# Shaping an antibody Fv against bacterial ammonia monooxygenase

The starting design is an antibody Fv: VH: EVQLLESGGGLVQPGGSLRLSCAASGFEFDEYDMSWVRQAPGKGLEWVSSIDYDGSKTYYADSVKGRFTISRDNSKNTLYLQMNSLRAEDTAVYYCARGGDERQVDDPGMDVWGQGTTVTVSS VL: QAVLTQPASLSASPGASASLTCTLRSGIRVRRYFIYWYQQKPGSPPQYLLRYLNDVYKQQGSGVPSRFSGSKDASANAGILLISGLQSEDEADYYCMIRHKDTLVFGGGTKLTVL

Its target is bacterial ammonia monooxygenase, possibly a single domain: MSASGILRRAEGGRVLFWCPGCDGAHAVNVGPGGWSFNGDFERPTFLPSVLVRYDGSDAGKDGAPPAVCHSFVTDGEIRYLNDCTHALAGQTVPLKDFDAD

Computed backbone of the complex, before any changes:
């Protein structure tokens, strides 16, 4: 049984975490040339920031999925910058287990 | 060719014991989590137990906890299931199944299955 | 309430599509789970088909035809296995599975008949 917890390892040196602001998974590439990672699967820190842009004609419109999610992940918390287009912009929340209810 | 071959099934009385074995070949056994899954006659699949690639953690369904013990011997490429205090409801085909490569990915999926070994618990 | 619920049976014609559902118990959000799918033909062990979290994080089993695909219906709280271009060899039992906490949980299975 693979590790339960905040992160999931995936192919190609990717690590996944669950973003509560987007209600979806985000990946960082921690292989060569990718993000730095402190190696702590319980209290992860990634550098630099994680920026996700959503494509499509509806991106960033009212009622559409968020167009931008921009965050820092530090010591197991996610801090959203003010340019996020979702409701958690400017807030800091703990990361929860990937498969939490 | 990746292969899993179960053995050790048979007829046993309630309260008895059996030990199942699963011989693995064609892959690096010590890199993969392993699982036991059973199927009662005419019924669906039921997960029984899993063990991490290095044997450091074990997991059990509530229905077998305290009665069954999963183990592995990576030097022999063999997975085991010790079944004690057997009950009629343990009657099933028992499959061994390979999980994902735990050194690289977190994947509890079971991508290779054995042919199964039959356990019958009857007076 | 069972963690995963599948209909007992489903019938579809050759060449058509079948949509097999795997409904999660209330309080367990389908969006958060990889849904694993297995096929089992009579007298044979199960075979892995695919896993699906979303369109970005999914994986097809080795040798599994692309006419098998995963999706989700969030409003129904269900994972979906879509089988397009049905062939007679697709007649089988189909199981979904998730990891829930530190256990693996199978659905009850769906018998697909191709008529």
């Amino acid at each position: 049984m693979s590790a339960s917890g905040i992160l999931r390892r995936a192919e190609g040196g990717r690590v996944l975490f669950w973003c509560p602001g987007c209600d979806g998974a985000h990946a960082v590439n921690v292989g060569p040339g990718g993000w730095s990672f402190n190696g702590d699967f319980e209290r992860p820190t990634f550098l630099p920031s994680v920026l996700v842009r959503y494509d499509g004609s509806d991106a960033g419109k009212d009622g559409a999925p968020p167009a931008v999610c921009h965050s820092f992940v530090t010591d197991g918390e996610i801090r959203y910058l003010n340019d996020c287009t979702h409701a958690l912009a400017g807030q800091t929340v703990p990361l929860k287990d990937f498969d939490a209810d | 060719e990746v292969q899993l071959l179960e053995s050790g099934g048979g007829l046993v009385q309630p309260g008895g014991s059996l030990r199942l074995s699963c011989a693995a070949s064609g892959f690096e056994f010590d890199e993969y989590d392993m699982s036991w899954v059973r199927q009662a006659p005419g019924k669906g699949l039921e997960w029984v137990s899993s063990i991490d690639y290095d044997g450091s953690k074990t997991y059990y369904a509530d229905s077998v906890k305290g009665r069954f013990t999963i183990s592995r011997d990576n030097s022999k490429n063999t997975l085991y299931l010790q079944m004690n205090s057997l009950r009629a409801e343990d009657t099933a085909v028992y499959y061994c199944a390979r999980g994902g490569d735990e050194r690289q990915v977190d994947d509890p999926g079971m991508d290779v299955w054995g042919q199964g070994t039959t356990v019958t618990v009857s007076s | 309430q069972a963690v995963l619920t599948q209909p007992a049976s489903l019938s579809a014609s050759p060449g058509a599509s079948a949509s097999l559902t795997c409904t999660l118990r209330s309080g367990i959000r389908v969006r958060r789970y990889f849904i694993y799918w297995y096929q089992q033909k009579p007298g044979s062990p199960p075979q892995y088909l695919l896993r699906y979290l979303n369109d970005v994080y999914k994986q097809q089993g080795s040798g599994v035809p692309s006419r098998f695909s995963g999706s989700k219906d969030a409003s129904a709280n269900a994972g979906i296995l879509l089988i397009s271009g049905l062939q007679s060899e697709d007649e089988a039992d189909y199981y979904c599975m998730i990891r829930h906490k530190d256990t693996l949980v199978f659905g009850g299975g769906t018998k697909l008949t191709v008529l």

Binder residues are labelled HC (heavy chain) or LC (light chain) and numbered sequentially along each chain. At the start, both chains surround target M1, while HC E102 and HC D106 form salt bridges with target R9. LC arginines meet target E11, D23 and D99, and LC Y57 rests against target L16, A25 and A27.

All structures and binding outcomes here are computed, with nothing measured at the bench. Each candidate is built from and compared with the template, the best design so far.

## HC E102G, HC V105F, LC R31K

Suppose these edits are present. Is the Fv predicted to become a poorer binder?

Result: No, a far better one, and it becomes the template. LC K31 keeps the salt bridge to target D23 and adds packing against target W18. HC F105 covers target A10 and E11, as valine does. HC G102 gives up a salt bridge to target R9 but keeps its backbone hydrogen bond, and HC R103 gains another. Glycine may help the loop settle, though no edit can be credited alone.

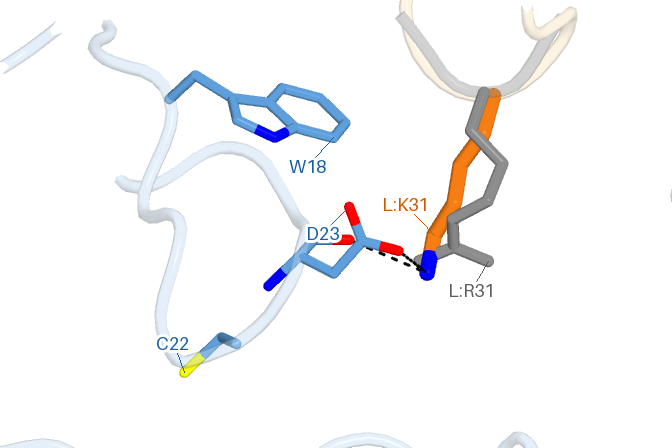
LC R31K is shown near target W18, C22 and D23, with the old side chain gray, the new orange and the target blue. Dashes in these pictures mark polar contacts in a single prediction; the discussion ignores those that don't recur across predictions.

## LC I28N, LC R32Y

Is this candidate's predicted binding stronger or weaker?

Result: Far weaker, so the template stays. In the template, LC I28 only grazes the target, whereas LC R32 lies against target W18 and hydrogen-bonds to the backbone of target D97, F98 and A100. Tyrosine probably cannot reproduce those bonds, but the candidate cannot be placed reliably.

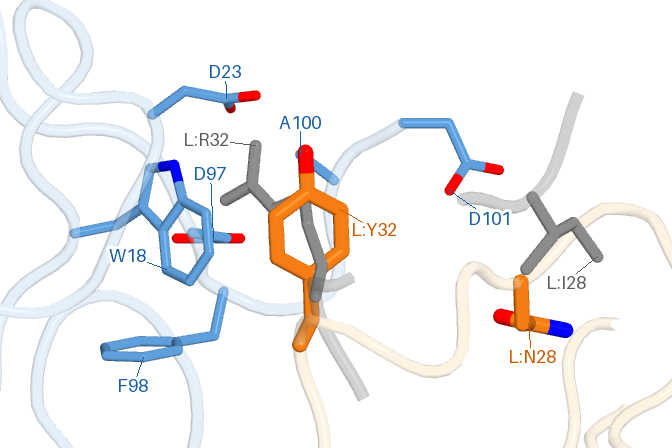
LC R32Y and LC I28N appear with target W18, D97, F98, A100 and D101.

## HC Q104D, LC H100R

Is the predicted effect on affinity positive, negative or null?

Result: Positive, and both edits join the template. HC D104, like the glutamine, only brushes target R9, and the faint contact at LC position 100 moves from target D101 to D99. Both new charges complement their neighbours, which may help at a distance. LC F34 and LC L53 also gain packing against target F98, although two hydrogen bonds disappear elsewhere.

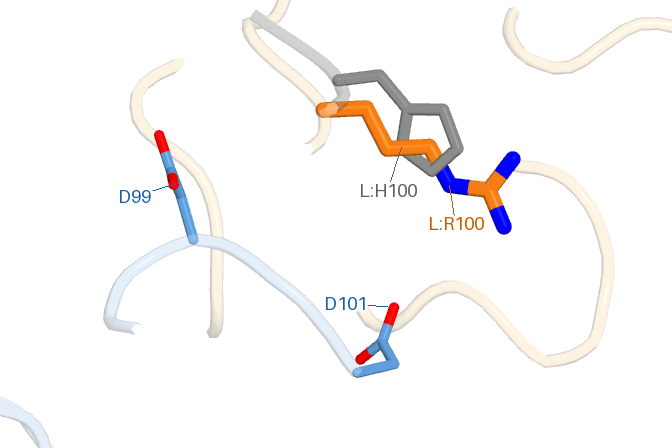
LC H100R appears with target D99 and D101.

## HC D101F, HC G102E, LC Y57F

Is this candidate expected to bind more tightly than the template?

Result: No, predicted binding is weaker, and the edits are dropped. With glutamate restored, HC positions 102 and 103 lose their backbone bonds to target R9, a plausible cause. LC F57 keeps the tyrosine's packing, and HC position 101 has no lasting contact either way.

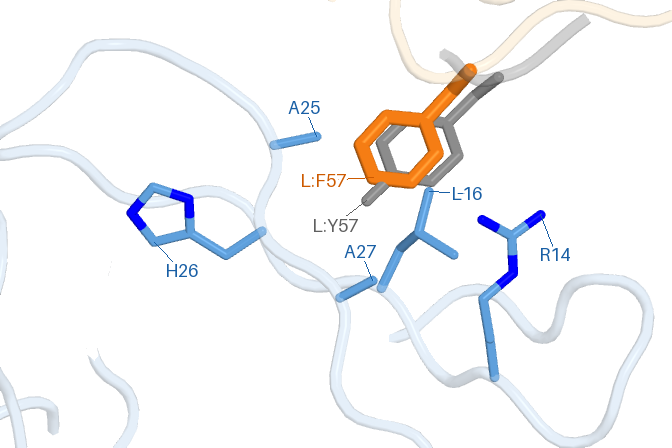
LC Y57F appears with target R14, L16, A25 and A27.

## HC K57Y, LC R99E

Suppose the template carries this pair. Is a poorer binder predicted?

Result: Yes, a far poorer one, and the template stands. LC R99 touches target M1 and S4, bonds to the backbone of target S2 and pairs with target D99. Glutamate retains only the target M1 contact and probably repels target D99. New packing of HC Y57 against target A3 does not appear to compensate.

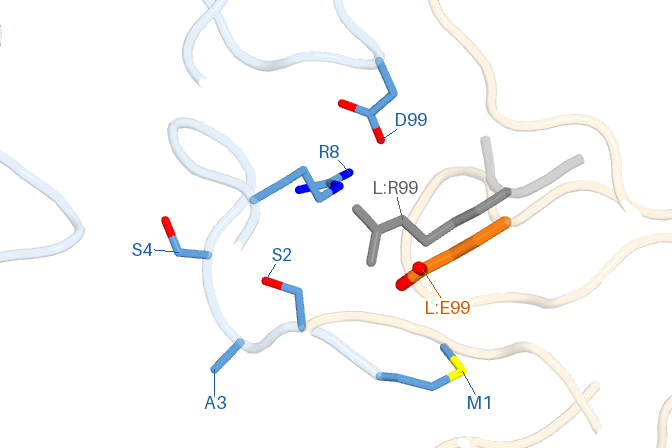
LC R99E appears with target M1, S2, S4, R8 and D99.

## HC K57Y, HC R103G, LC R99E

Which word fits the modelled binding, stronger or weaker?

Result: Weaker by a wide margin, so nothing carries forward. No dependable bound arrangement emerges. Removing the LC R99 salt bridge plausibly hurts, and glycine may loosen the loop where HC R103 bonds to target R9.

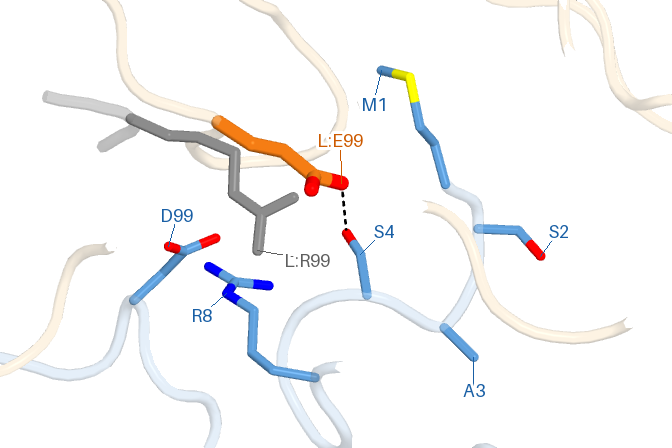
LC R99E is drawn with target M1 through S4, R8 and D99.

## HC K57Y, LC N54S, LC R99E

Is the computed effect on affinity positive, negative or null?

Result: Negative, and the template is kept. LC E99 again holds only target M1, while HC Y57 and LC S54 make no stable contact. LC N54S alone distinguishes this candidate from the HC K57Y and LC R99E pair, but the contacts do not explain the milder loss.

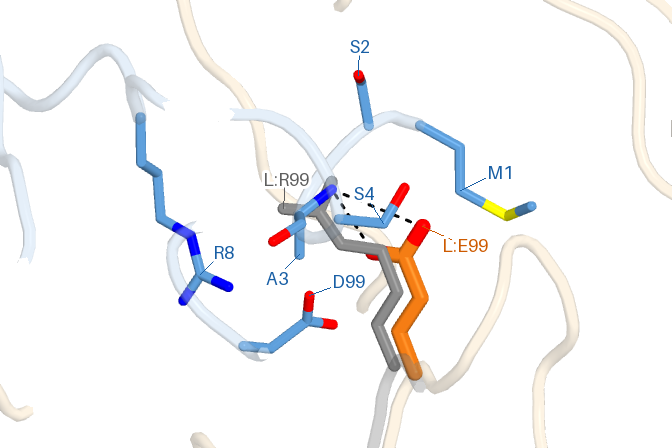
LC R99E is shown beside target M1, S2, R8 and D99.

## HC D104Q, LC F34M, LC D102T

Does this candidate have tighter predicted binding than the template?

Result: No, weaker, and it is set aside. The LC F34 ring nestles against target R8, L16 and F98, contacts that flexible methionine loses. LC T102 lacks the aspartate's bond to the backbone of target S4, and HC D104Q removes a charge near target R9. Any of these could contribute.

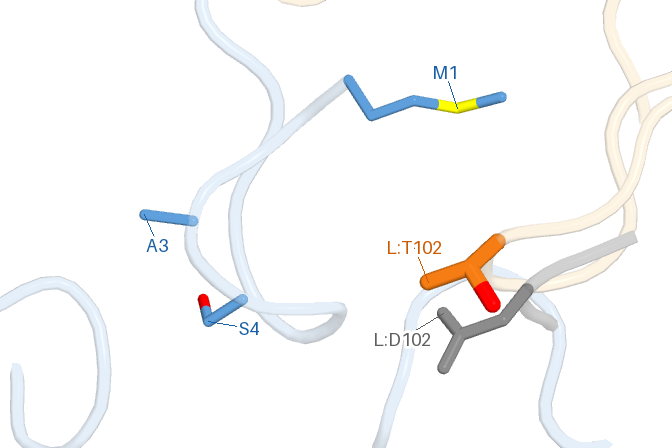
LC D102T appears with target M1, A3 and S4.

## HC D101F, HC D106V

Suppose both edits are made. Is the Fv expected to be a poorer binder?

Result: Yes, a poorer one, so the template remains. HC D106 hydrogen-bonds with target S2, R8 and R9 and forms a salt bridge with the last. Nonpolar valine merely leans on target R9 and A10. That loss is the likelier cause, since HC position 101 stays unengaged.

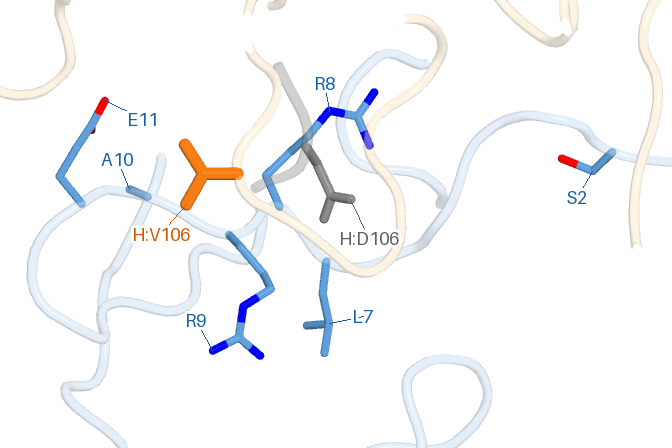
HC D106V appears with target S2, R8, R9 and A10.

## HC R103G, LC Y57F

Is binding predicted to be stronger or weaker?

Result: Much weaker, and neither edit is kept. LC F57 preserves the ring's packing, but HC G103 loses the backbone bond to target R9, and several HC contacts with target M1 vanish. Extra flexibility here may unsettle the loop.

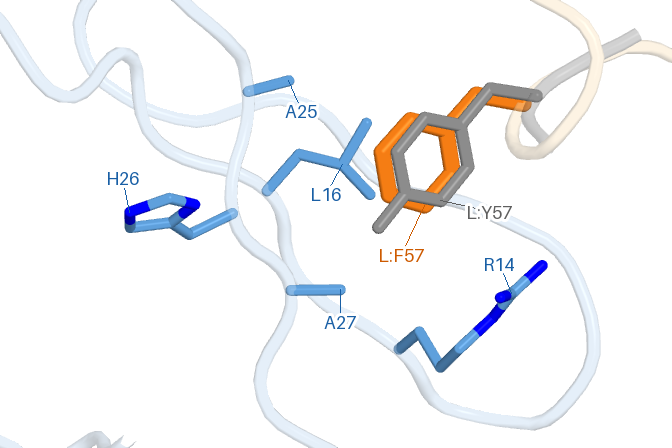
LC Y57F is drawn with target R14, L16 and A25 through A27.

## HC D101F, LC R99E

Is the expected effect on affinity positive, negative or null?

Result: Strongly negative, leaving the template unchanged. LC E99 only skims the target, without the arginine's salt bridge, and HC D106 loses its bonds to target S2 and R8. HC F101 finds no steady partner, so the charge reversal is again the likelier cause.

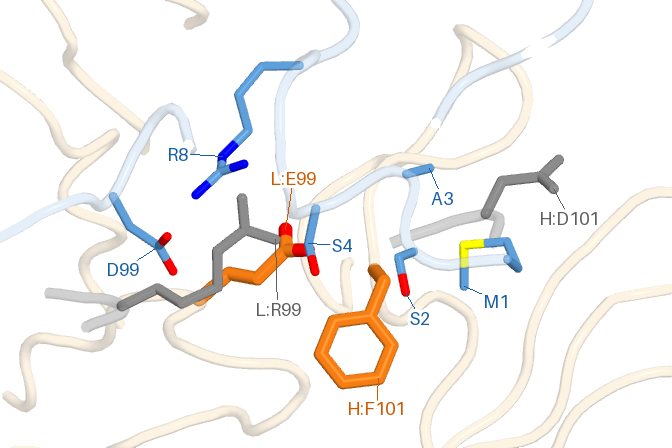
LC R99E and HC D101F appear with target M1, S2, S4, R8 and D99.

## HC F105G, LC D102N, LC T103D

Is this candidate modelled to bind more tightly than the template?

Result: No, more weakly, and it is discarded. Lacking a side chain, HC G105 gives up the packing against target A10 and E11. LC N102 loses the bond to target S4, and LC D103 loses a marginal contact with target M1.

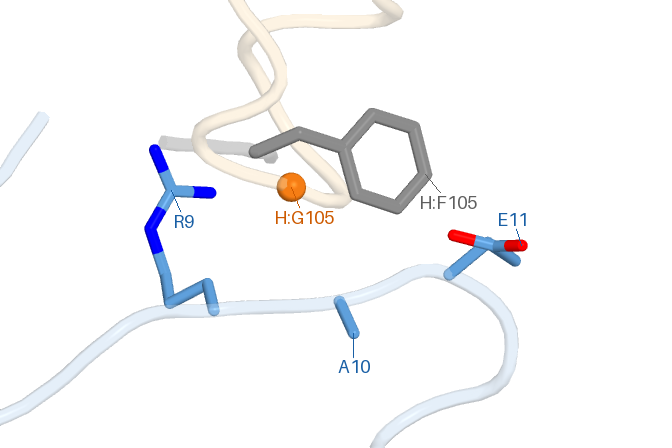
HC F105G appears with target R9, A10 and E11.

## HC G102E, LC Y57F

Suppose just these edits are present. Is a poorer binder predicted?

Result: Yes, a poorer one, and the template holds. LC F57 packs as tyrosine does. HC E102 keeps its backbone bond to target R9 this time, but HC R103 again loses its own. This suggests glycine suits the loop, although a cost from the missing tyrosine hydroxyl remains possible.

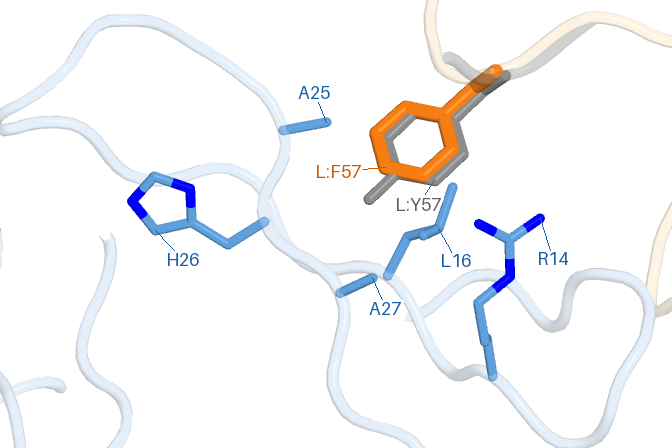
LC Y57F is shown beside target R14, L16, A25 and A27.

## HC F105A, LC D102N, LC T103G

Which describes the predicted binding, stronger or weaker?

Result: Neither; it is about equal, and the template stays. HC A105 still meets target A10 and E11 and adds a backbone bond to target R9, so a methyl group may suffice. LC N102 lets go of target S4, suggesting that bond is dispensable, while LC position 103 remains peripheral.

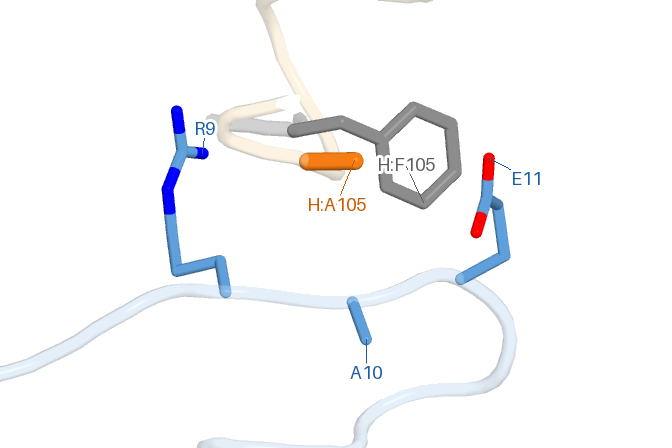
HC F105A appears with target R9, A10 and E11.

## HC D33Y, HC D107Y, LC R51Y

Is the modelled effect on affinity positive, negative or null?

Result: Negative, and the edits are dropped. HC Y33 loses the aspartate's hold on target M1 and S2, perhaps through bulk. LC Y51 replaces a salt bridge to target E11 with a hydrogen bond. HC position 107 hardly reaches the target in either form.

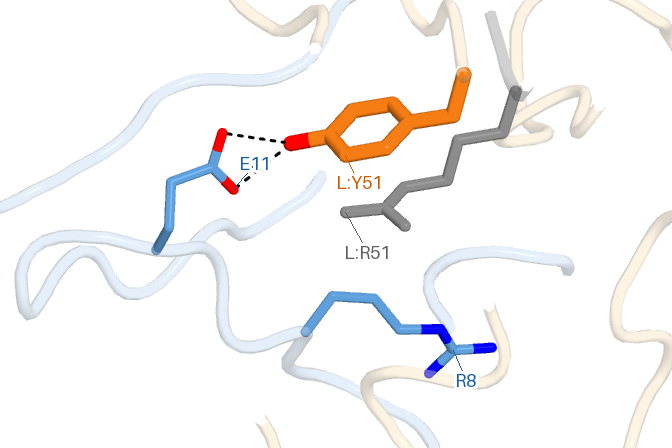
LC R51Y appears with target R8 and E11.

## HC D33Y, HC Y59F, LC R29G

Is this candidate predicted to bind more tightly than the template?

Result: No, far more weakly, and it is not kept. All three positions disengage. HC Y33 loses target M1 and S2, while HC F59, lacking a hydroxyl, loses both its packing and its bond to the backbone of target M1. LC G29 cannot form the salt bridge to target D23.

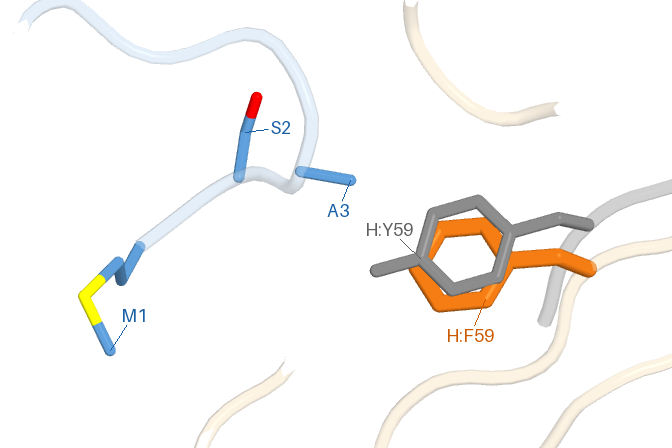
HC Y59F appears with target M1, S2 and A3.

## Which design leads overall?

The best design carries HC E102G, HC Q104D, HC V105F, LC R31K and LC H100R. Its predicted binding is far better than the start's, with moderate confidence in the interface.

Its sequence is: VH: EVQLLESGGGLVQPGGSLRLSCAASGFEFDEYDMSWVRQAPGKGLEWVSSIDYDGSKTYYADSVKGRFTISRDNSKNTLYLQMNSLRAEDTAVYYCARGGDGRDFDDPGMDVWGQGTTVTVSS VL: QAVLTQPASLSASPGASASLTCTLRSGIRVKRYFIYWYQQKPGSPPQYLLRYLNDVYKQQGSGVPSRFSGSKDASANAGILLISGLQSEDEADYYCMIRRKDTLVFGGGTKLTVL

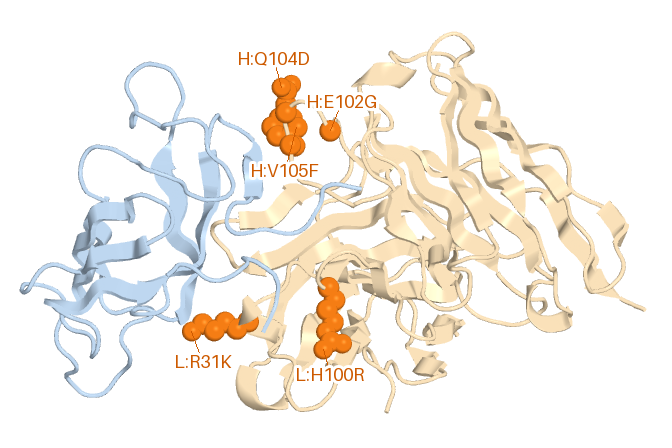
The final complex shows the target in pale blue, the binder in pale orange and the edited side chains as orange spheres.

## What does this target want from a binder?

Because the edits come in groups, preferences at single positions are inferences. Along target R8 to E11, the predictions favor a loop that bonds through its backbone, with HC G102, HC R103, an acidic HC D106 and a nonpolar side chain, small or large, at HC position 105. Around target M1, they favor HC D33 and HC Y59, which both pack and hydrogen-bond.

On the LC, they favor positive side chains at positions 29 and 31 for target D23, 51 for target E11, 99 for target D99, and 32 for the backbone of the target's tail. Aromatic rings at LC positions 34 and 57 suit the patch around target L16.

The predictions argue against reversing the charge of LC R99, placing glycine at HC positions 103 or 105, making HC D106 nonpolar, or replacing HC D33 or LC R32 with tyrosine.